The target is a TetR/AcrR family transcriptional regulator from Eubacteriales.

Target sequence: MEAASYHHGNLKNELIEAGIQLINQDGAENFSLRKVAMKCKVSHAAPYKHFKNKEQLLSEMKNFVISKFMDNLEAVVPSHESSSILVDLGIAYIGFFIDNPQYFYFLFSQEVFDLKITVTDGGLTHSDFGPFELFRKTAEEYMTKVELNQSSFSRNIITMWAAVHGLASIFATKHVEYSGDRNVFIREILEQNIVLN

Starting antibody Fv, numbered sequentially along each chain: VH: EVQLVQSGAEVKKPGESLKISCKASGYSSTNFLIGWVRQMPGKGLEWMGIIFFSNSGTRYSPSFQGQVTISADKSISTAYLQWSSLKASDTAMYYCARVDYVRGLHDYWGQGTLVTVSS VL: DIQMTQSPSSLSASVGDRVTITCQASQDLYFGVNWYQQKPGKAPKLLIYDSDKLQTGVPSRFSGSGSGTDFTLTISSLQPEDIATYYCQQGSILLPPTFGQGTKVEIK

Computed backbone of the complex, before any changes:
């Protein structure tokens, strides 16, 4: 690693990425700032310049992954108002985790993932999980535009989320592999199954 | 703290080109969304368009499509609003604002750039 | 496009008065509205988001309510520093966001 030290200018992000790899390998119980420093080949004191403790590092790791995921989803939206916006968001969702399976393992692990969605008479409760909130608001707006009954919104959103998340899970974890064009196959699934009634 | 700093006031003649800027700072992410809002003298706020720095994608209000160009330089966290040929009716205050896309709101605003177009 | 119509276009009130500004959308808004304050010579500031949620640092005399097509901004006890124009705004993801035409608030 003849040039490893010249990455030092973004050490905080290197520590975060190393932390994600370590927590995926060893679990939260065996995760430590010292082990992250060792993986990055820096002094054991170096991480403390950026993080007060393990809990702050874990929080920063979660925020880092969520931010990258949000950027990927938001990149879909600048196209014109398209009848395919929900399918396009679903493809971006699934593709992100196919390309970054380490982020899927980390973000949706029991130690990290704490999203709770409650269905009430007034609809779905607001959550702090930005990727779900983007999807929910986009879906609600689309269903309003095509004049669906609001009584179906929660059911449709939960169904669409389950389908998209399930596909992300089985492809990112390699429980399903597809020998042809994977993106075409996923689009076909979503187009036939992102159904609004 | 997010801050948006706009370029200074401009006095122009009809037919001249103009490019005004909005520099963002205090963002923790390298990707962000900037919207442009026009306020004609004595009038209300008019949404013009938005730029997504992640892919340089733009979305315009129908009233402004083809009338202005929104662009960005991600390397210096700067968005631009540009006219190829100014009209007297372009005389207005122009604000940039950070957009929270999911909530559909404008939570931080630049100080404004006054553009005056007169012969 | 979703049109947002505010009422009244202007008003004058005394310090301590309850002030109510309404905003009507041309179609149902399940995602609500945001409210902005623009003091004379200043950039707008966000007051209320998602119809009824108070932005950090905004005095509690400001409140928002409404759903569907009808939304309200209320100032429970008008103060001299509340002289401003107030705008509602819908934040569509699929359609361009739009502002109401504004309501100018003055002190008698």
């Amino acid at each position: 690693m003849e040039a490893a030290s010249y990455h030092h200018g973004n050490l905080k992000n290197e520590l975060i990425e190393a932390g994600i790899q370590l927590i995926n390998q060893d679990g939260a119980e065996n995760f430590s700032l010292r082990k992250v420093a060792m993986k990055c080949k820096v002094s054991h004191a170096a991480p403390y310049k950026h993080f007060k403790n393990k809990e702050q590092l874990l929080s920063e790791m979660k925020n880092f992954v969520i931010s990258k995921f949000m950027d990927n989803l938001e990149a879909v939206v600048p196209s014109h108002e398209s009848s395919s916006i929900l399918v396009d968001l679903g493809i971006a969702y699934i593709g992100f985790f196919i390309d970054n399976p380490q982020y899927f393992y980390f973000l949706f692990s029991q130690e990290v993932f704490d999203l709770k969605i409650t269905v009430t008479d007034g609809g779905l409760t607001h959550s702090d999980f930005g990727p779900f909130e983007l999807f929910r608001k986009t879906a609600e707006e689309y269903m309003t535009k095509v004049e669906l009954n609001q009584s179906s919104f929660s059911r449709n959103i939960i169904t669409m989320w389950a389908a998209v998340h399930g596909l992300a899970s089985i492809f990112a974890t390699k429980h399903v592999e597809y020998s042809g064009d994977r993106n075409v196959f996923i689009r076909e699934i979503l187009e036939q199954n992102i159904v609004l009634n | 703290e997010v801050q948006l700093v706009q370029s200074g006031a401009e006095v122009k003649k009809p037919g001249e080109s103009l490019k005004i800027s909005c520099k963002a700072s205090g963002y923790s992410s390298t990707n962000f969304l900037i919207g442009w809002v026009r306020q004609m003298p004595g009038k209300g706020l008019e949404w013009m368009g938005i730029i997504f720095f992640s892919n340089s994608g733009t979305r315009y209000s129908p009233s402004f499509q083809g009338q202005v160009t929104i662009s960005a330089d991600k390397s210096i966290s700067t968005a631009y609003l540009q006219w190829s040929s100014l009209k007297a009716s372009d005389t207005a205050m122009y604000y940039c604002a950070r957009v929270d896309y999911v909530r559909g709101l404008h939570d931080y605003w630049g100080q404004g750039t006054l553009v005056t177009v007169s012969s | 496009d979703i049109q947002m119509t505010q009422s009244p276009s202007s008003l004058s009130a005394s310090v301590g008065d309850r002030v109510t500004i309404t905003c009507q959308a041309s179609q149902d808004l399940y995602f609500g509205v945001n409210w902005y304050q623009q003091k004379p010579g200043k950039a707008p500031k966000l007051l209320i988001y998602d119809s009824d949620k108070l932005q950090t640092g905004v005095p509690s005399r400001f409140s928002g309510s409404g759903s569907g097509t009808d939304f309200t901004l209320t100032i429970s006890s008008l103060q001299p520093e509340d002289i401003a124009t107030y705008y509602c705004q819908q934040g569509s993801i699929l359609l361009p966001p739009t502002f109401g035409q504004g309501t100018k608030v003055e002190i008698k």

All structures and binding effects here are computed, not measured.

## Candidate 1

Problem: What does heavy N31→R do in CDR-H1?

Solution: It is expected to enhance affinity and becomes the current lead. The asparagine only grazes target D71. Arginine lies against target S67, M70 and D71 and forms salt bridges with D71 and E74, so its reach and positive charge probably suit this acidic patch.

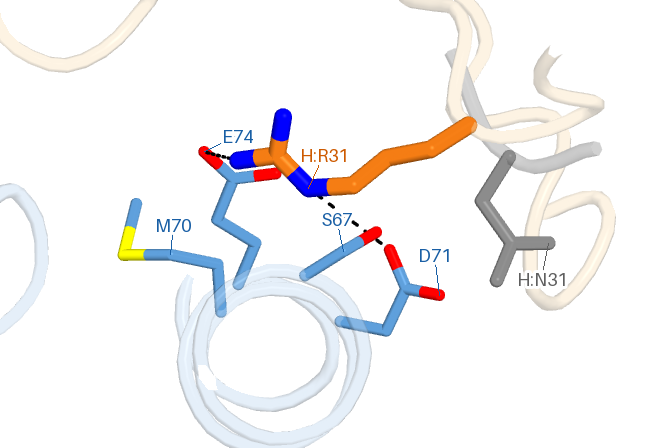
Heavy N31→R near target S67, M70, D71 and E74, with the old side chain gray, the new one orange and target residues blue. The close-ups each come from a single predicted structure, whose polar contacts are dashed; the text goes by what most predictions agree on, which may be fewer bonds.

## Candidate 2

Problem: How does heavy R59→V in CDR-H2 fare alongside light L94→P in CDR-L3?

Solution: The pair underperforms badly in silico, yielding no reliable complex. Heavy R59 has no stable contact in the current lead, while light L94 rests against target E141 and Y142 and hydrogen-bonds to E141 through its backbone. Proline lacks an amide hydrogen and could break that bond, though neither change is tested alone.

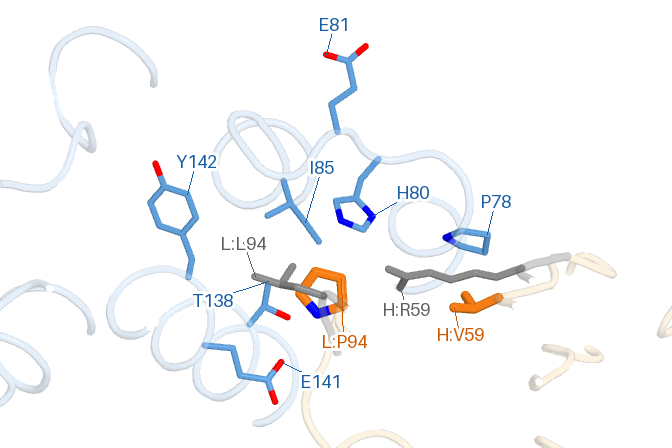
Light L94→P and heavy R59→V, with target P78, I85, E141 and Y142.

## Candidate 3

Problem: What follows from heavy F52→N in CDR-H2?

Solution: This is expected to reduce affinity. The ring sits against target E74 and P78, whereas the smaller, polar asparagine merely brushes D71 and E74. Heavy R31 also loses its salt bridge to target D71, and contacts gained elsewhere apparently fail to compensate.

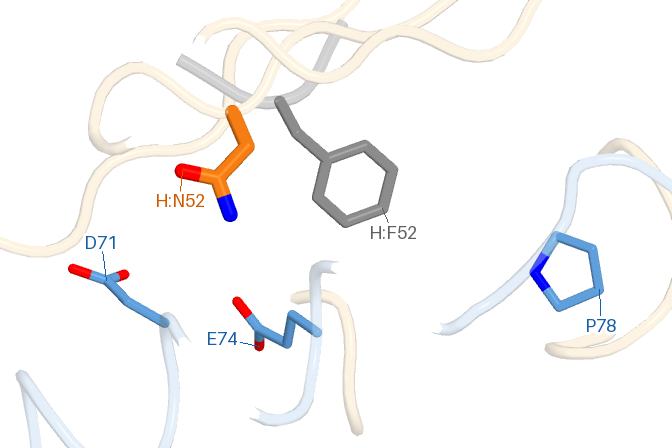
Heavy F52→N beside target D71, E74 and P78.

## Candidate 4

Problem: How do heavy Y101→L and G104→Q work together in CDR-H3?

Solution: They outperform the current lead in silico, and both are carried forward. The tyrosine contacts target V77, while leucine meets E74, V77 and L134. Heavy 104 makes no lasting contact as either residue. Light Y30 gains a hydrogen bond to target E140, and the salt bridge from heavy R31 to target D71 goes. Leucine may fit this partly hydrophobic surface better, but credit belongs to the pair.

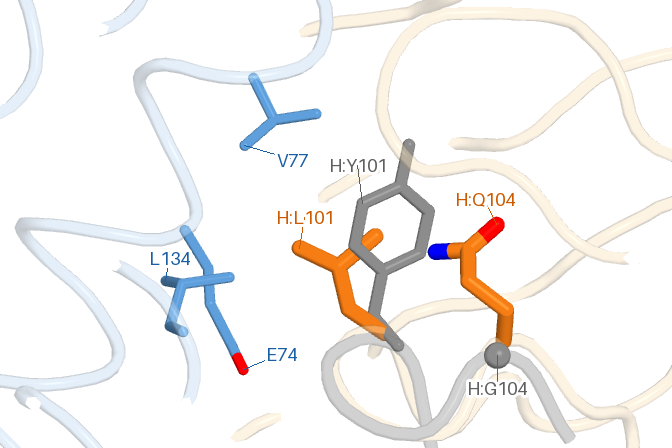
Heavy Y101→L and G104→Q, with target E74, V77 and L134.

## Candidate 5

Problem: What does heavy F52→N do in this new background?

Solution: Predicted affinity is about unchanged, so the current lead stays. Asparagine trades the ring's contacts with target E74, V77 and P78 for contact with A75. Meanwhile, heavy S54 replaces heavy T30 in hydrogen-bonding to target D71. The cost of losing the ring seems to depend on its surroundings.

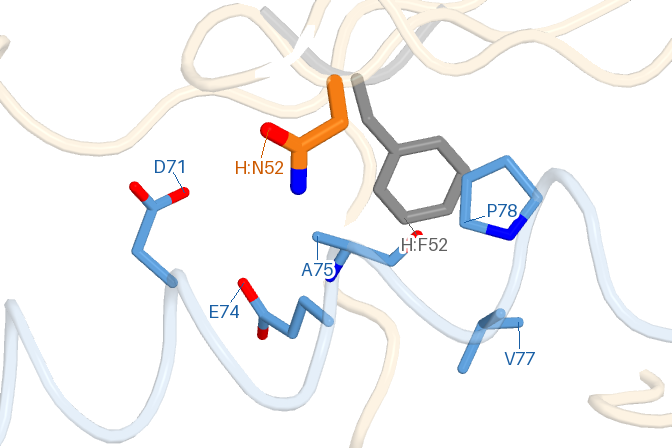
Heavy F52→N among target D71, E74, A75, V77 and P78.

## Candidate 6

Problem: What is the effect of light S92→R in CDR-L3?

Solution: It is expected to reduce affinity sharply, and no trustworthy binding arrangement emerges. The serine hydrogen-bonds to target E141. Arginine might seem a natural partner for glutamate, but it is probably too bulky here.

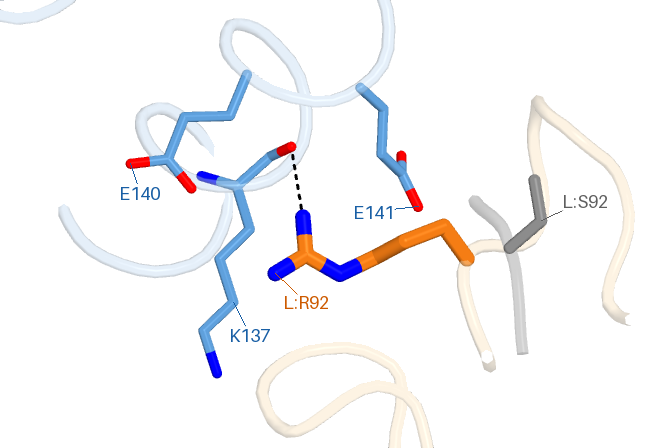
Light S92→R near target K137, E140 and E141.

## Candidate 7

Problem: Where does light P97→T, in CDR-L3, leave the design?

Solution: It outperforms in silico and becomes the current lead. Neither residue holds a contact with the target. Elsewhere, heavy R59 gains a hydrogen bond to the backbone of target H80, light Y30 meets target T144, and light I93 exchanges target T138 for L134. Heavy L33 leaves target E74. Removing proline's constraint may let the loop settle differently.

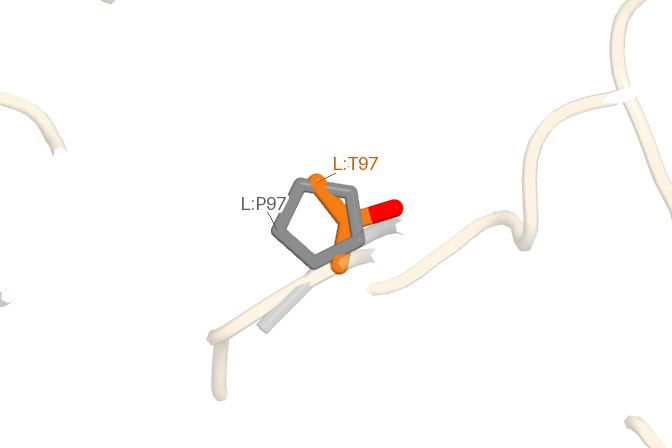
Light P97→T, with no target residue close enough to draw.

## Candidate 8

Problem: How does light L29→V in CDR-L1 compare?

Solution: The candidate underperforms in silico. Neither side chain engages the target, yet heavy R59 gives up its hydrogen bonds to the backbone of target P78 and H80 and bonds to that of V77. The effect looks indirect, and the contacts do not reveal its cause.

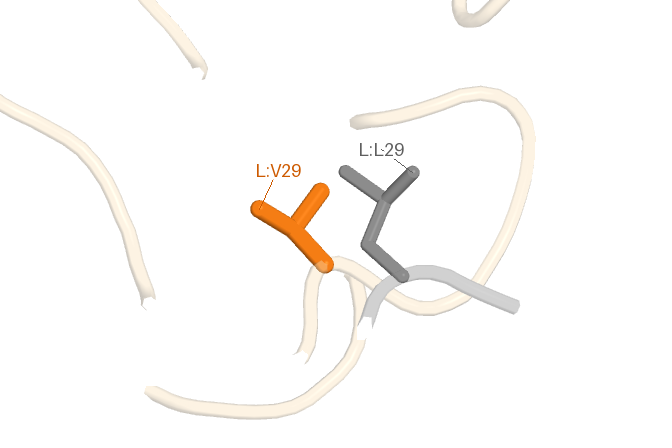
Light L29→V, with no target residue near enough to show.

## Candidate 9

Problem: What happens with heavy F52→I?

Solution: Affinity is expected to fall. Isoleucine keeps target P78 and picks up A75, but loses E74 and V77. Hydrophobicity alone apparently does not reproduce the fit of the flat ring.

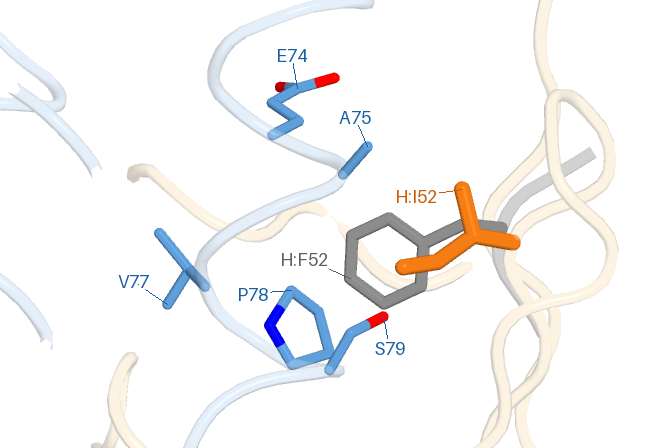
Heavy F52→I beside target E74, A75, V77 and P78.

## Candidate 10

Problem: What comes of combining heavy S29→F in CDR-H1 with light L95→G in CDR-L3?

Solution: Together they underperform by a wide margin in silico. Heavy 29 has no stable contact before or after, and light 95 goes from grazing target V77 to grazing E141. Heavy F52, S54 and R59 lose their packing against target E74, D71 and P78, respectively. Either change could be disturbing loop shape.

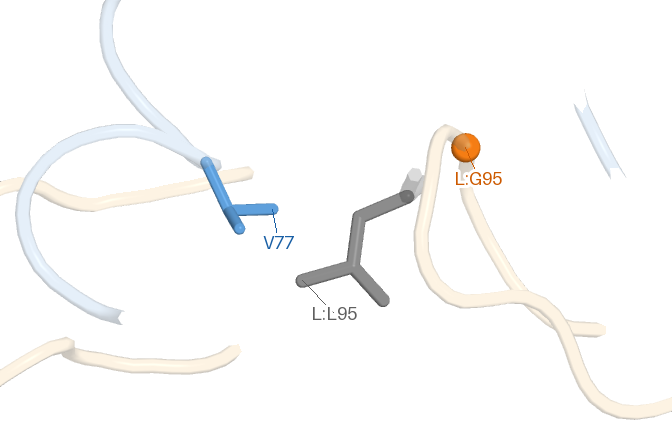
Light L95→G with target V77.

## Candidate 11

Problem: How does heavy F52→L fare?

Solution: Leucine is expected to reduce affinity. It touches target A75 in place of E74, V77 and P78, and nearby heavy N55 loses its hydrogen bond to the backbone of target A75. Like isoleucine, it seems unable to span the surface the ring covers.

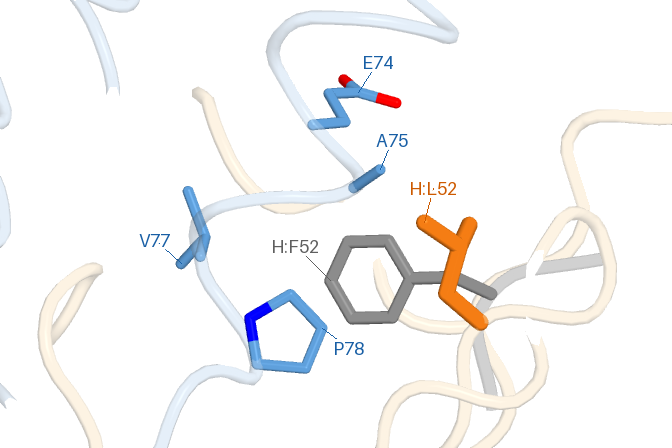
Heavy F52→L near target E74, A75, V77 and P78.

## Candidate 12

Problem: What does light S92→T do?

Solution: It performs about level in silico, and the current lead keeps serine. Threonine preserves the hydrogen bond to target E141, although light L94 loses target I85. Taken with the arginine result, this suggests the position suits a small hydroxyl side chain.

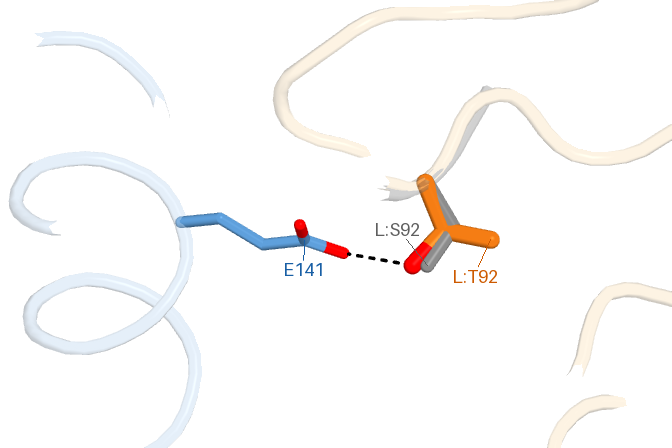
Light S92→T next to target E141.

## Candidate 13

Problem: What results from heavy V102→N in CDR-H3?

Solution: It is expected to reduce affinity greatly. The backbone hydrogen bond to target K137 survives, but valine's packing against E133 and L134 disappears. A polar amide is probably a poor match for the leucine and the carbon stem of the glutamate.

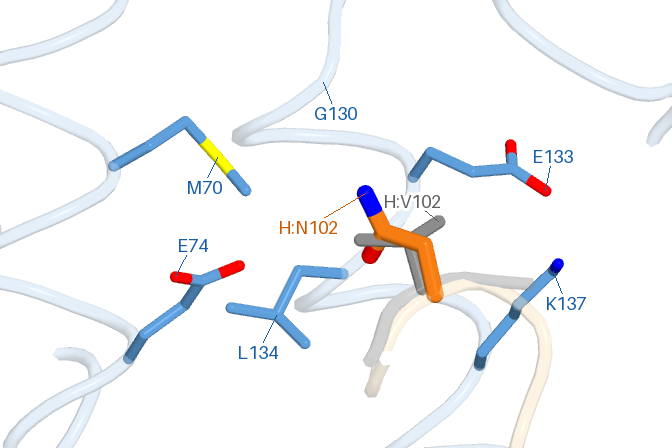
Heavy V102→N near target E133, L134 and K137.

## Candidate 14

Problem: And how does heavy V102→Y compare with the current lead?

Solution: Tyrosine underperforms severely in silico, with no dependable placement on the target. Its ring may not fit where valine nestles against target E133 and L134. Both substitutions suggest a need for something compact and nonpolar.

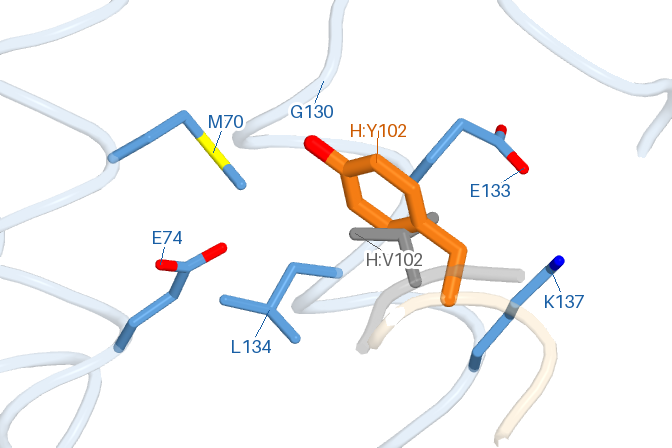
Heavy V102→Y with target M70, E133, L134 and K137.

## Candidate 15

Problem: What is the effect of light L95→I?

Solution: The change is expected to reduce affinity. Isoleucine presses against target V77, which leucine only skims, while neighboring light L94 loses target H80. The contacts do not clearly explain the decline, but closer contact alone does not ensure a better prediction.

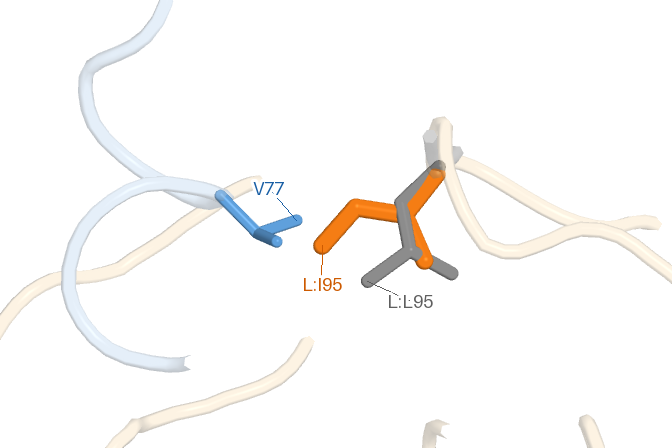
Light L95→I beside target V77.

## Candidate 16

Problem: How does heavy F52→N fare with heavy R103→L in CDR-H3?

Solution: In silico, this combination underperforms markedly. Asparagine only brushes target E74 and A75, where the ring covers E74, V77 and P78. Heavy R103 has no stable contact, and its replacement grazes target K137. Light Y30 also loses its hydrogen bond to target E140. Heavy F52→N alone is milder in earlier backgrounds, but the loss here cannot be assigned to either change.

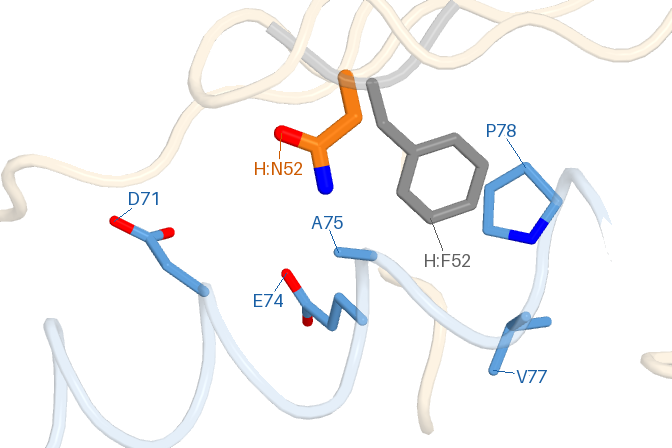
Heavy F52→N with target D71, E74, A75, V77 and P78.

## The resulting design

The best design is candidate 7, carrying heavy N31→R, Y101→L and G104→Q and light P97→T. It far outperforms the starting antibody in silico, with a moderately confident predicted interface.

Final sequence: VH: EVQLVQSGAEVKKPGESLKISCKASGYSSTRFLIGWVRQMPGKGLEWMGIIFFSNSGTRYSPSFQGQVTISADKSISTAYLQWSSLKASDTAMYYCARVDLVRQLHDYWGQGTLVTVSS VL: DIQMTQSPSSLSASVGDRVTITCQASQDLYFGVNWYQQKPGKAPKLLIYDSDKLQTGVPSRFSGSGSGTDFTLTISSLQPEDIATYYCQQGSILLPTTFGQGTKVEIK

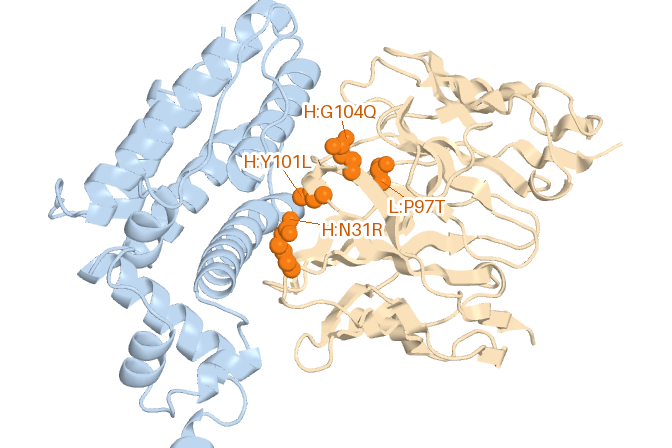
The final complex, with the target pale blue, the binder pale orange and side chains that differ from the start as orange spheres.

## What the target wants

Along the target helix bearing D71 and E74, the predictions favor a long, positive side chain at heavy 31, which retains its salt bridge to target E74. They favor phenylalanine at heavy 52 over target E74, V77 and P78, since no replacement tried improves on it. Heavy R59 hydrogen-bonds to the backbone of target P78 and H80. Leucine at heavy 101 is favored in combination with heavy Q104, and heavy 102 calls for a compact, nonpolar residue against target E133 and L134.

Around target E141, the predictions favor serine or threonine at light 92. Light I93 and L94 add backbone hydrogen bonds to that glutamate and hydrophobic packing nearby, while the rings of light Y30 and F31 cover target E140 and E141. Away from direct contact, threonine is preferred to proline at light 97, and leucine to valine at light 29.

The predictions argue against arginine at light 92, asparagine or tyrosine at heavy 102, aliphatic replacements at heavy 52 and isoleucine at light 95. Proline at light 94 and glycine at light 95 also merit caution, though each is tested only alongside another change.